# Shaping a nanobody against a DUF971 protein

The target is a DUF971 domain-containing protein from Alphaproteobacteria, possibly just one domain of it.

Target sequence: MLEIAFDDGSRFTYPAELLRVESPSADVQGHGPSQKVTPAGKRSVAITAVEPVGNYAIRITFDDGHSTGIYSWTDLHDRFGTGQEQLWNDYLRRIAEQGLER

Starting nanobody, numbered sequentially along the chain: QVQLVETGGGSVQAGDSLTLSCAASERTISNYAVGWYRQVPGKEREPVAALSSDGVIINYADSVEGRFTISRDNAKNTMYLRMSSLKPEDTAVYYCAAGGPWLNTRDYDYWGQGTQVTVSS

Co-folded model of the target and the binder:
């Protein structure tokens, strides 16, 4: 569970699973929407490192070895923050459609 | 060089609260990310909570989310772990750690000696 406080006074909590399965890495998002991967079996994933990328993003490392996701502050606030419920529901739909397990 | 000393461990009942303190020997703990770890004999030391140097980013282990709170008081050069709703599974030796400005469970430079927490059912 990651927690981030933003300058506008908002504060978001992010399940590690959500951050992992919706990682902005090309290994997950691909090079276009048709190439997007739906990672499964990530219910117990944990964060092992959080590192800066310039002033605009962070890199998150997970205990499954995934470390290629670069999360912009804008995405953490909008896509993963205010949009978290929609993002999670879209993932659950894709898991079910592909017959996968969490 | 920073020396870290944990205090506040002890024996409590399930459902009780307990606050651990970690005092640093150096005035500059505010430059470090800080964290709490725990270890049960025969098992690997596991992360519990971590706080970035600027206080913006916090990470909690899933097993303690909603029950434990990490914080620090830079004026006192001390960090804290407030533990509530304690369970027997929380029984362990608790270590504080400090290093770098960002969260990294493998690269903390400084570690305390540990304090025992025992939670009875």

All structures and binding effects here were computed rather than measured, so they may be mistaken.

## Trial 1: I57V, I58T and N59Q

These changes fell in the binder's CDR2 loop. Its Ile57 rested against target Leu2 and Ile58, its own Ile58 lay along target Glu3 with a backbone hydrogen bond, and its Asn59 only grazed target Met1, Leu2 and Ile47.

So here's the deal with this variant: it was predicted to bind worse than the starting design, which remained the current lead. Gln59 reached target Ile47 and hydrogen-bonded to its backbone, but Val57 lost touch with target Ile58, and Thr58 kept only the backbone bond. The lost packing may have outweighed the gain.

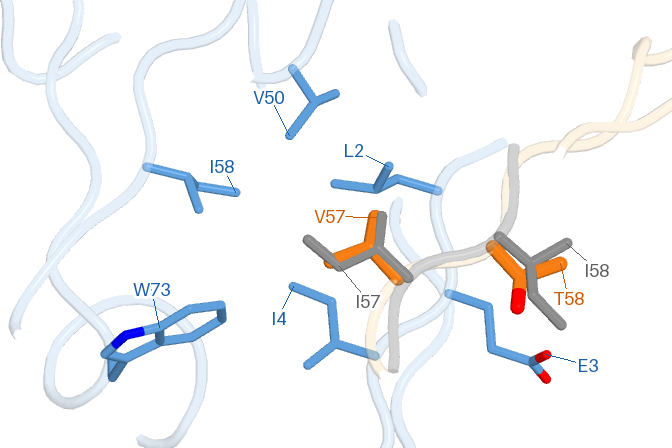
I57V and I58T near target Leu2, Glu3 and Ile58, with old side chains gray, new ones orange and target residues blue. Only one of the repeated predictions is pictured each time, with dashes for its possible hydrogen bonds; a bond that most other predictions lack is treated as absent in the text.

## Trial 2: I58N

This time binder Ile58, the partner of target Glu3, changed alone.

After I58N, the binder showed a predicted loss in affinity relative to the current lead. Asn58 kept the existing contacts and even added a hydrogen bond to Glu3. Such a bond competes with water, and it may not have made up for losing isoleucine's preference for an extended backbone.

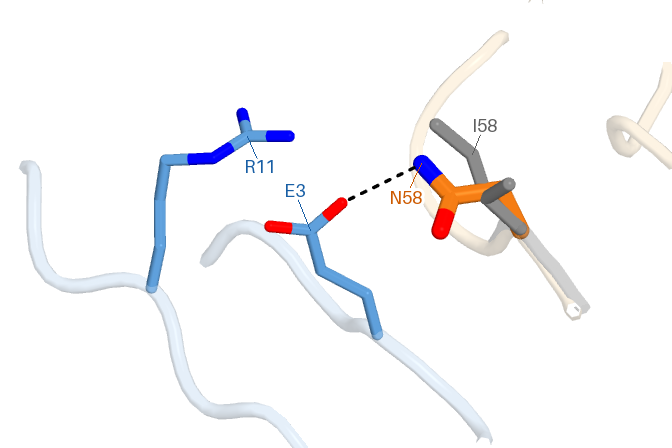
I58N beside target Glu3 and Arg11.

## Trial 3: L103Y

In CDR3, binder Leu103 leaned on target Val50 and shared a backbone hydrogen bond with it.

Were the binder to take on L103Y, the expected result would be a large loss of binding. No reliable bound structure emerged. The bulky ring may have been hard to fit where the two backbones met.

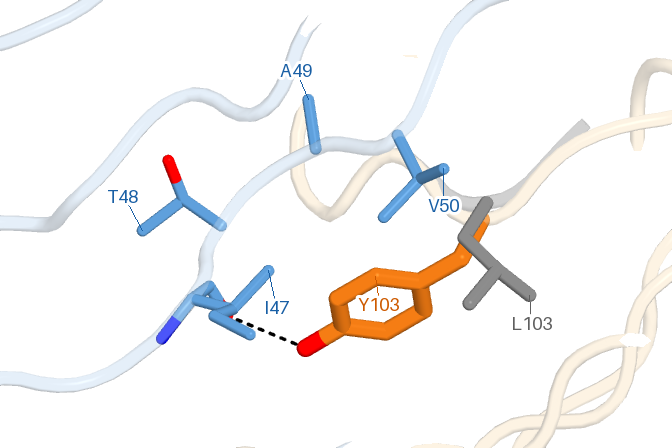
L103Y beside target Ile47, Thr48, Ala49 and Val50.

## Trial 4: V56G, W102F and N104S

Binder Val56 in CDR2 made a backbone hydrogen bond with target Ala5. In CDR3, Trp102 covered target Val50, Glu51 and Pro52, while Asn104 brushed target Thr48 and Ala49.

This variant was predicted to bind far worse, and could not be placed on the target with confidence. Glycine may have loosened CDR2 while the smaller side chains thinned CDR3's contact, but those effects could not be separated.

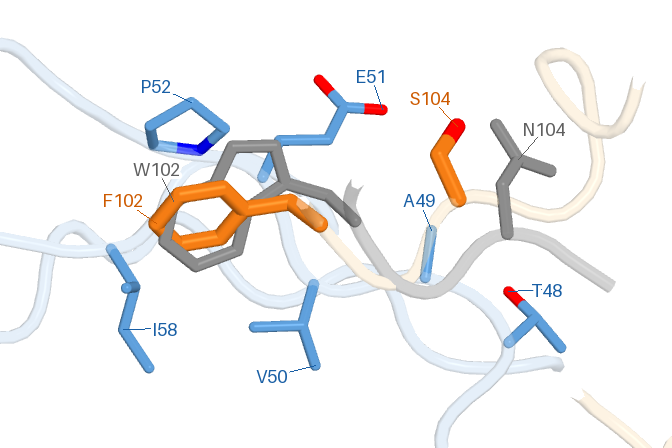
W102F and N104S along the target's Thr48 to Pro52 stretch.

## Trial 5: I57V, N104Y and T105H

Binder Ile57 touched target Leu2 and Ile58, and Asn104 sat lightly by target Thr48 and Ala49. Binder Thr105 nestled against Thr48, bonding to its backbone through both main chain and side chain.

After these changes, computed affinity fell far below that of the current lead, and the binding position was uncertain. Adjacent rings might have crowded CDR3, though the shorter Val57 could also have contributed.

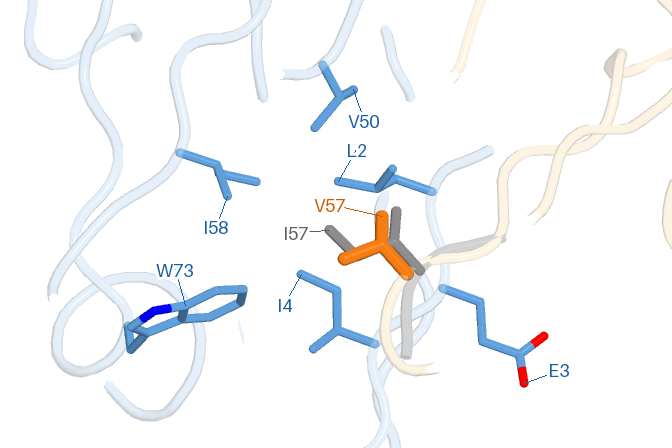
I57V among target Leu2, Ile4, Val50, Ile58 and Trp73.

## Trial 6: I58H and T105Y

Binder Ile58 lay against target Glu3, and binder Thr105 against target Thr48, each held by hydrogen bonding.

With this pair in place, the predicted result was a loss of binding. His58 kept its backbone bond but stopped packing against Glu3. Tyr105 spread over target Ile47 and Thr48 and kept the main-chain bond, giving up the one from threonine's hydroxyl. Either loss could have mattered.

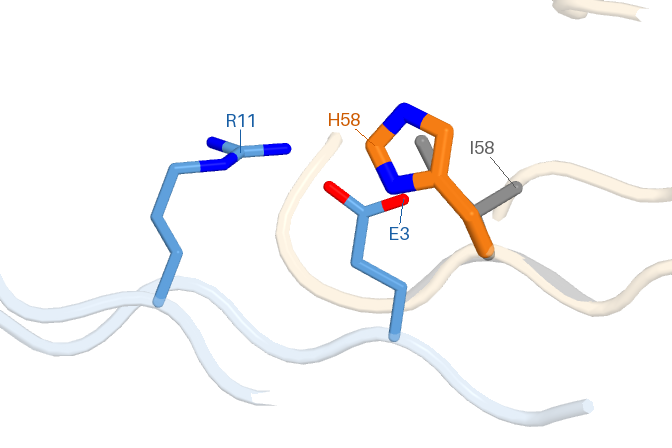
I58H beside target Glu3 and Arg11.

## Trial 7: W102T

Binder Trp102 laid its broad ring across target Val50, Glu51 and Pro52.

Here's the deal with W102T: it was predicted to bind about the same, so the current lead stayed. Thr102 touched only Glu51, and binder Thr105 lost its hold on target Thr48, while binder Ile57 gained contact with target Trp73. That gain may have compensated, but the contacts did not really explain the tie.

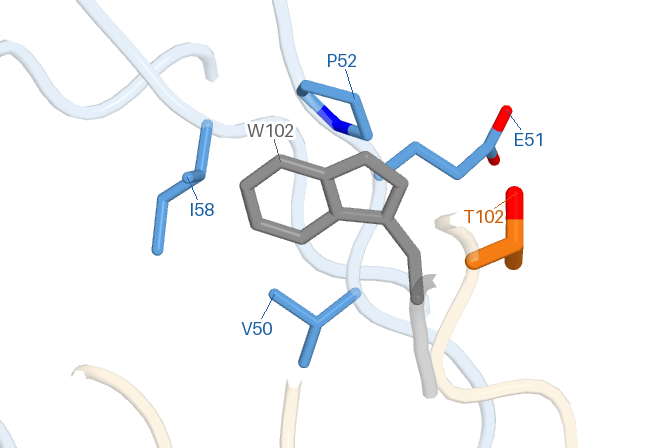
W102T near target Val50, Glu51, Pro52 and Ile58.

## Trial 8: I57L, I58K and T105I

Binder Ile57 met target Leu2 and Ile58, binder Ile58 paired with target Glu3, and binder Thr105 gripped target Thr48.

After these changes, predicted affinity was on a par with the current lead, and none was kept. Leu57 shifted to target Ile4, Val50 and Trp73. Lys58 preserved the Glu3 contacts but brought its positive charge near target Arg11. Ile105 kept the packing and main-chain bond, without a hydroxyl to add more. New hydrophobic contact may have offset the costs.

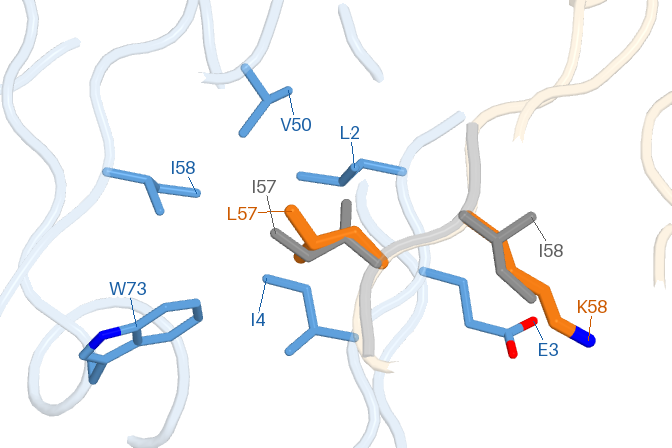
I57L and I58K near target Leu2, Glu3, Ile4, Val50 and Trp73.

## Trial 9: V56K, L103I and T105Y

Binder Val56, Leu103 and Thr105 made backbone hydrogen bonds with target Ala5, Val50 and Thr48, respectively. The latter two also packed against their partners.

Were the binder to adopt this set, the predicted result would be improved binding, so it became the current lead. The backbone pairing survived, Lys56 formed a salt bridge with target Asp7, and Tyr105 covered target Ile47 and Thr48. Binder Asn59 also bonded to the backbone of target Met1, although Ile103 stopped packing on Val50 and Trp102 drew away from Glu51. The salt bridge was a plausible contributor, but this trial did not isolate it.

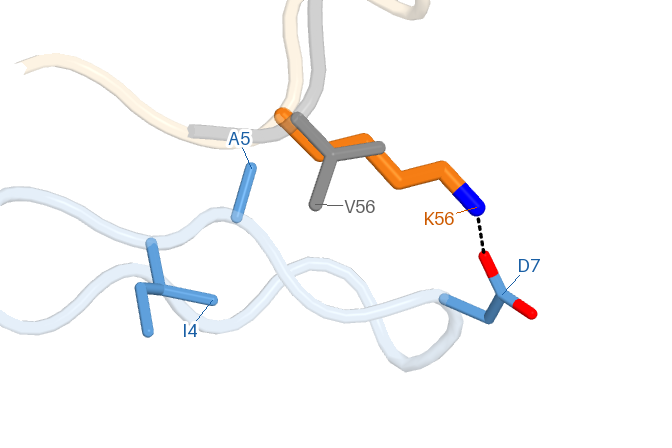
V56K beside target Ile4, Ala5 and Asp7.

## Trial 10: S52T

Binder Ser52, in CDR2, had no lasting contact with the target.

The S52T variant was predicted to bind better, and took over as the current lead. Thr52 stayed clear of the target too, but binder Ile57 gained contact with target Trp73. Threonine's extra methyl group may have helped indirectly by settling the loop.

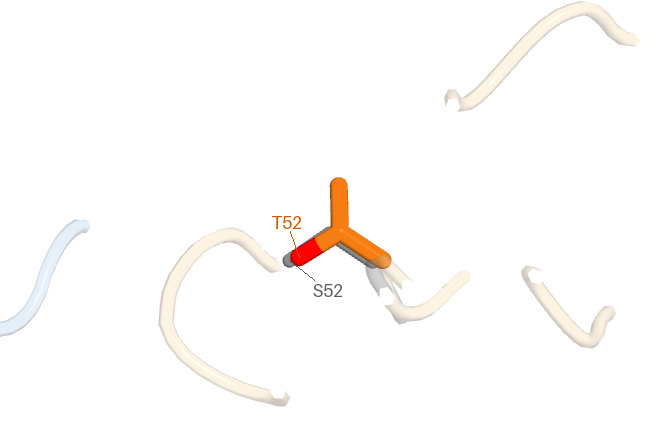
S52T, with no target residue close enough to draw.

## Trial 11: N31Y, I103L and Y105T

Binder Asn31, in CDR1, made no steady target contact. The other changes restored starting residues where binder Ile103 bonded to the backbone of target Val50 and Tyr105 covered target Ile47 and Thr48.

After these changes, predicted affinity dropped far below that of the current lead, with no dependable bound structure. Leu103 and Thr105 had been tolerated at the start, so either Tyr31 was disruptive or the old pair no longer suited the altered binder.

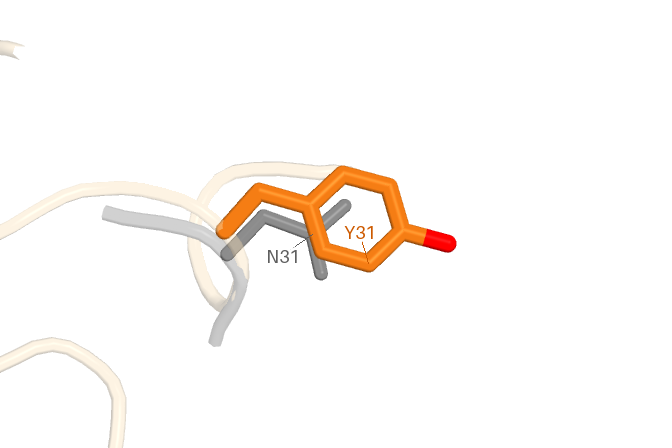
N31Y, with the variant laid onto the earlier design's pose and no target residue close enough to draw.

## Trial 12: N104S

In the current lead, binder Asn104 rested on target Ala49.

Were it swapped for serine, the expected result would be weaker binding. Ser104 only skimmed target Thr48 and Ala49, probably because it was too short to maintain the packing.

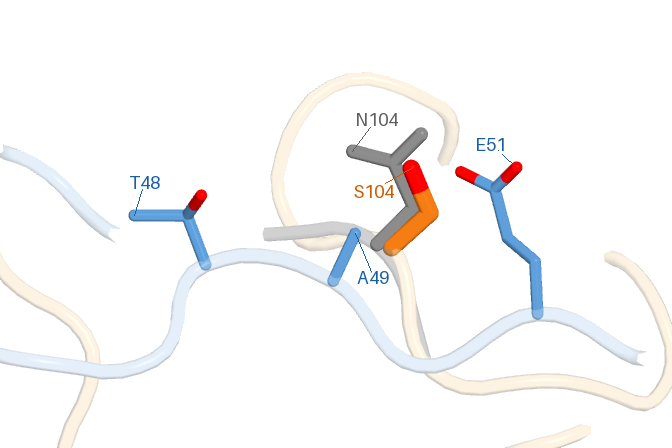
N104S near target Thr48, Ala49 and Glu51.

## Trial 13: N104F

The same binder residue, Asn104, traded its contact with target Ala49 through a small polar amide for a hydrophobic ring.

So here's the deal with N104F: it was predicted to bind far worse, and yielded no trustworthy complex. Together with the serine result, this suggested a spot suited to a medium-sized polar side chain.

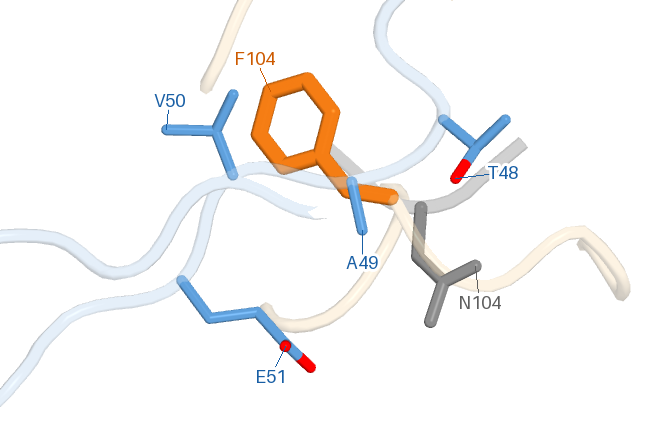
N104F near target Thr48, Ala49, Val50 and Glu51, with the variant laid onto the earlier design's pose.

## Trial 14: K56V

Binder Lys56 paired with the backbone of target Ala5 and formed the salt bridge to target Asp7. This change restored the starting valine.

After K56V, the binder showed a large predicted loss in affinity and no longer docked convincingly. Valine could not pair with Asp7's charge, which supported a role for the salt bridge. The starting design had docked with Val56, however, so the dependence on lysine seemed to involve the other changes made since.

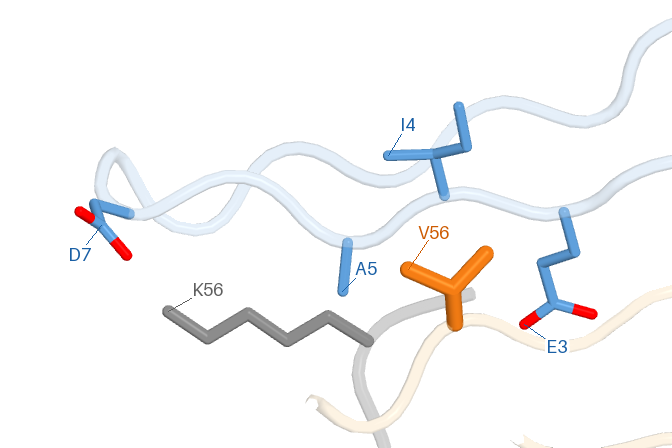
K56V near target Ile4, Ala5 and Asp7, with the variant laid onto the earlier design's pose.

## Trial 15: S53A and Y108F

Neither binder Ser53 in CDR2 nor Tyr108 in CDR3 touched the target consistently. Each change removed a hydroxyl group.

With both in place, the computed result was improved binding, making this the current lead. Neither new residue engaged the target, and the only new feature was binder Asp107 approaching the like-charged target Glu51. The contacts did not explain the gain, which may have come from loop shape.

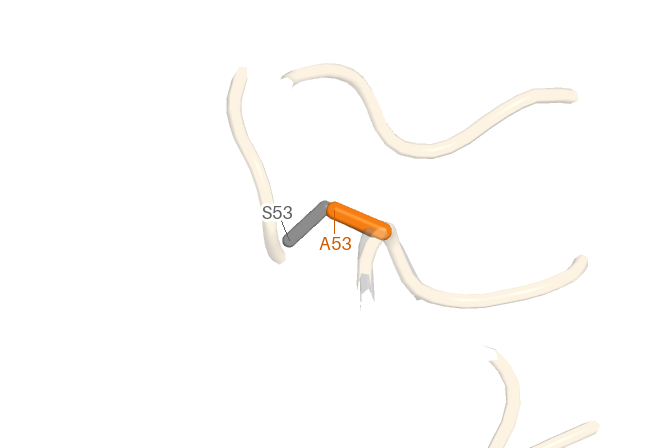
S53A, with no target residue close enough to draw.

## Trial 16: I103F

Binder Ile103 held target Val50 through a backbone hydrogen bond.

The I103F variant was predicted to bind worse, and was set aside. Phe103 kept the bond and added packing against target Ala49 and Val50, so more contact was not enough. As with tyrosine earlier, an aromatic ring may have strained the fit.

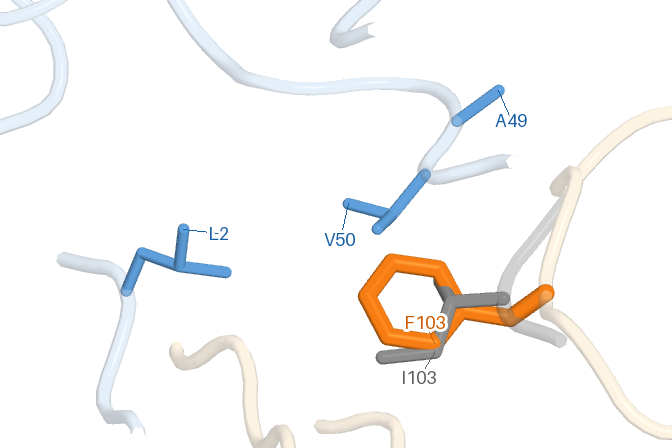
I103F near target Leu2, Ala49 and Val50.

## The best design

The design from trial 15 finished on top, with a confidently modelled interface and far better predicted binding than the start. It carried S52T, S53A, V56K, L103I, T105Y and Y108F.

Final sequence: QVQLVETGGGSVQAGDSLTLSCAASERTISNYAVGWYRQVPGKEREPVAALTADGKIINYADSVEGRFTISRDNAKNTMYLRMSSLKPEDTAVYYCAAGGPWINYRDFDYWGQGTQVTVSS

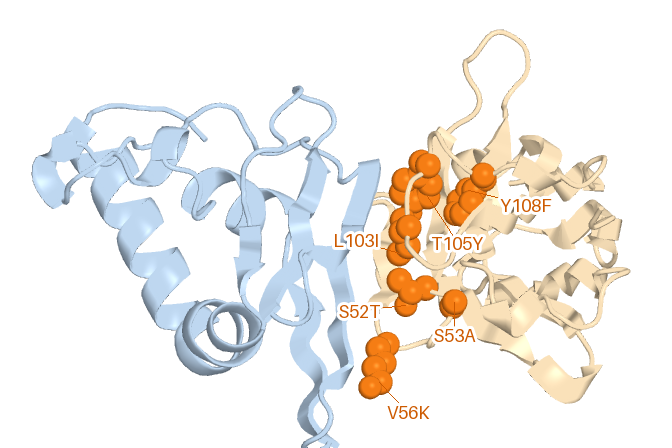
The whole final complex, with the target pale blue, the binder pale orange and side chains that differ from the start as orange spheres.

## What this target wants

The predictions favor a binder that pairs its backbone with two target strands. Binder residues 56, 58 and 60 followed target Ala5, Glu3 and Met1, while residues 103 and 105 followed target Val50 and Thr48.

Along the first strand, they favor lysine at binder position 56, facing target Asp7, and a sizable aliphatic residue at 57 against target Leu2, Ile4, Val50 and Trp73. Isoleucine suited position 58 better than asparagine. Binder Asn59, Asp62 and Glu65 gathered around target Met1.

Along the second, they favor an aliphatic residue at binder position 103 and asparagine at 104, which in the final model touched target Ala49 and hydrogen-bonded to Glu51. Tyrosine at 105 was part of the best design but was never tested alone. Trp102 covered target Val50 to Pro52 and Ile58, though threonine matched it in the starting design.

The predictions argue against aromatic rings at binder positions 103 and 104, shrinking Asn104, and giving up Lys56 in the improved binder. They also reward small changes just off the interface, such as Thr52, so an added contact was neither necessary at the changed position nor sufficient for a better design.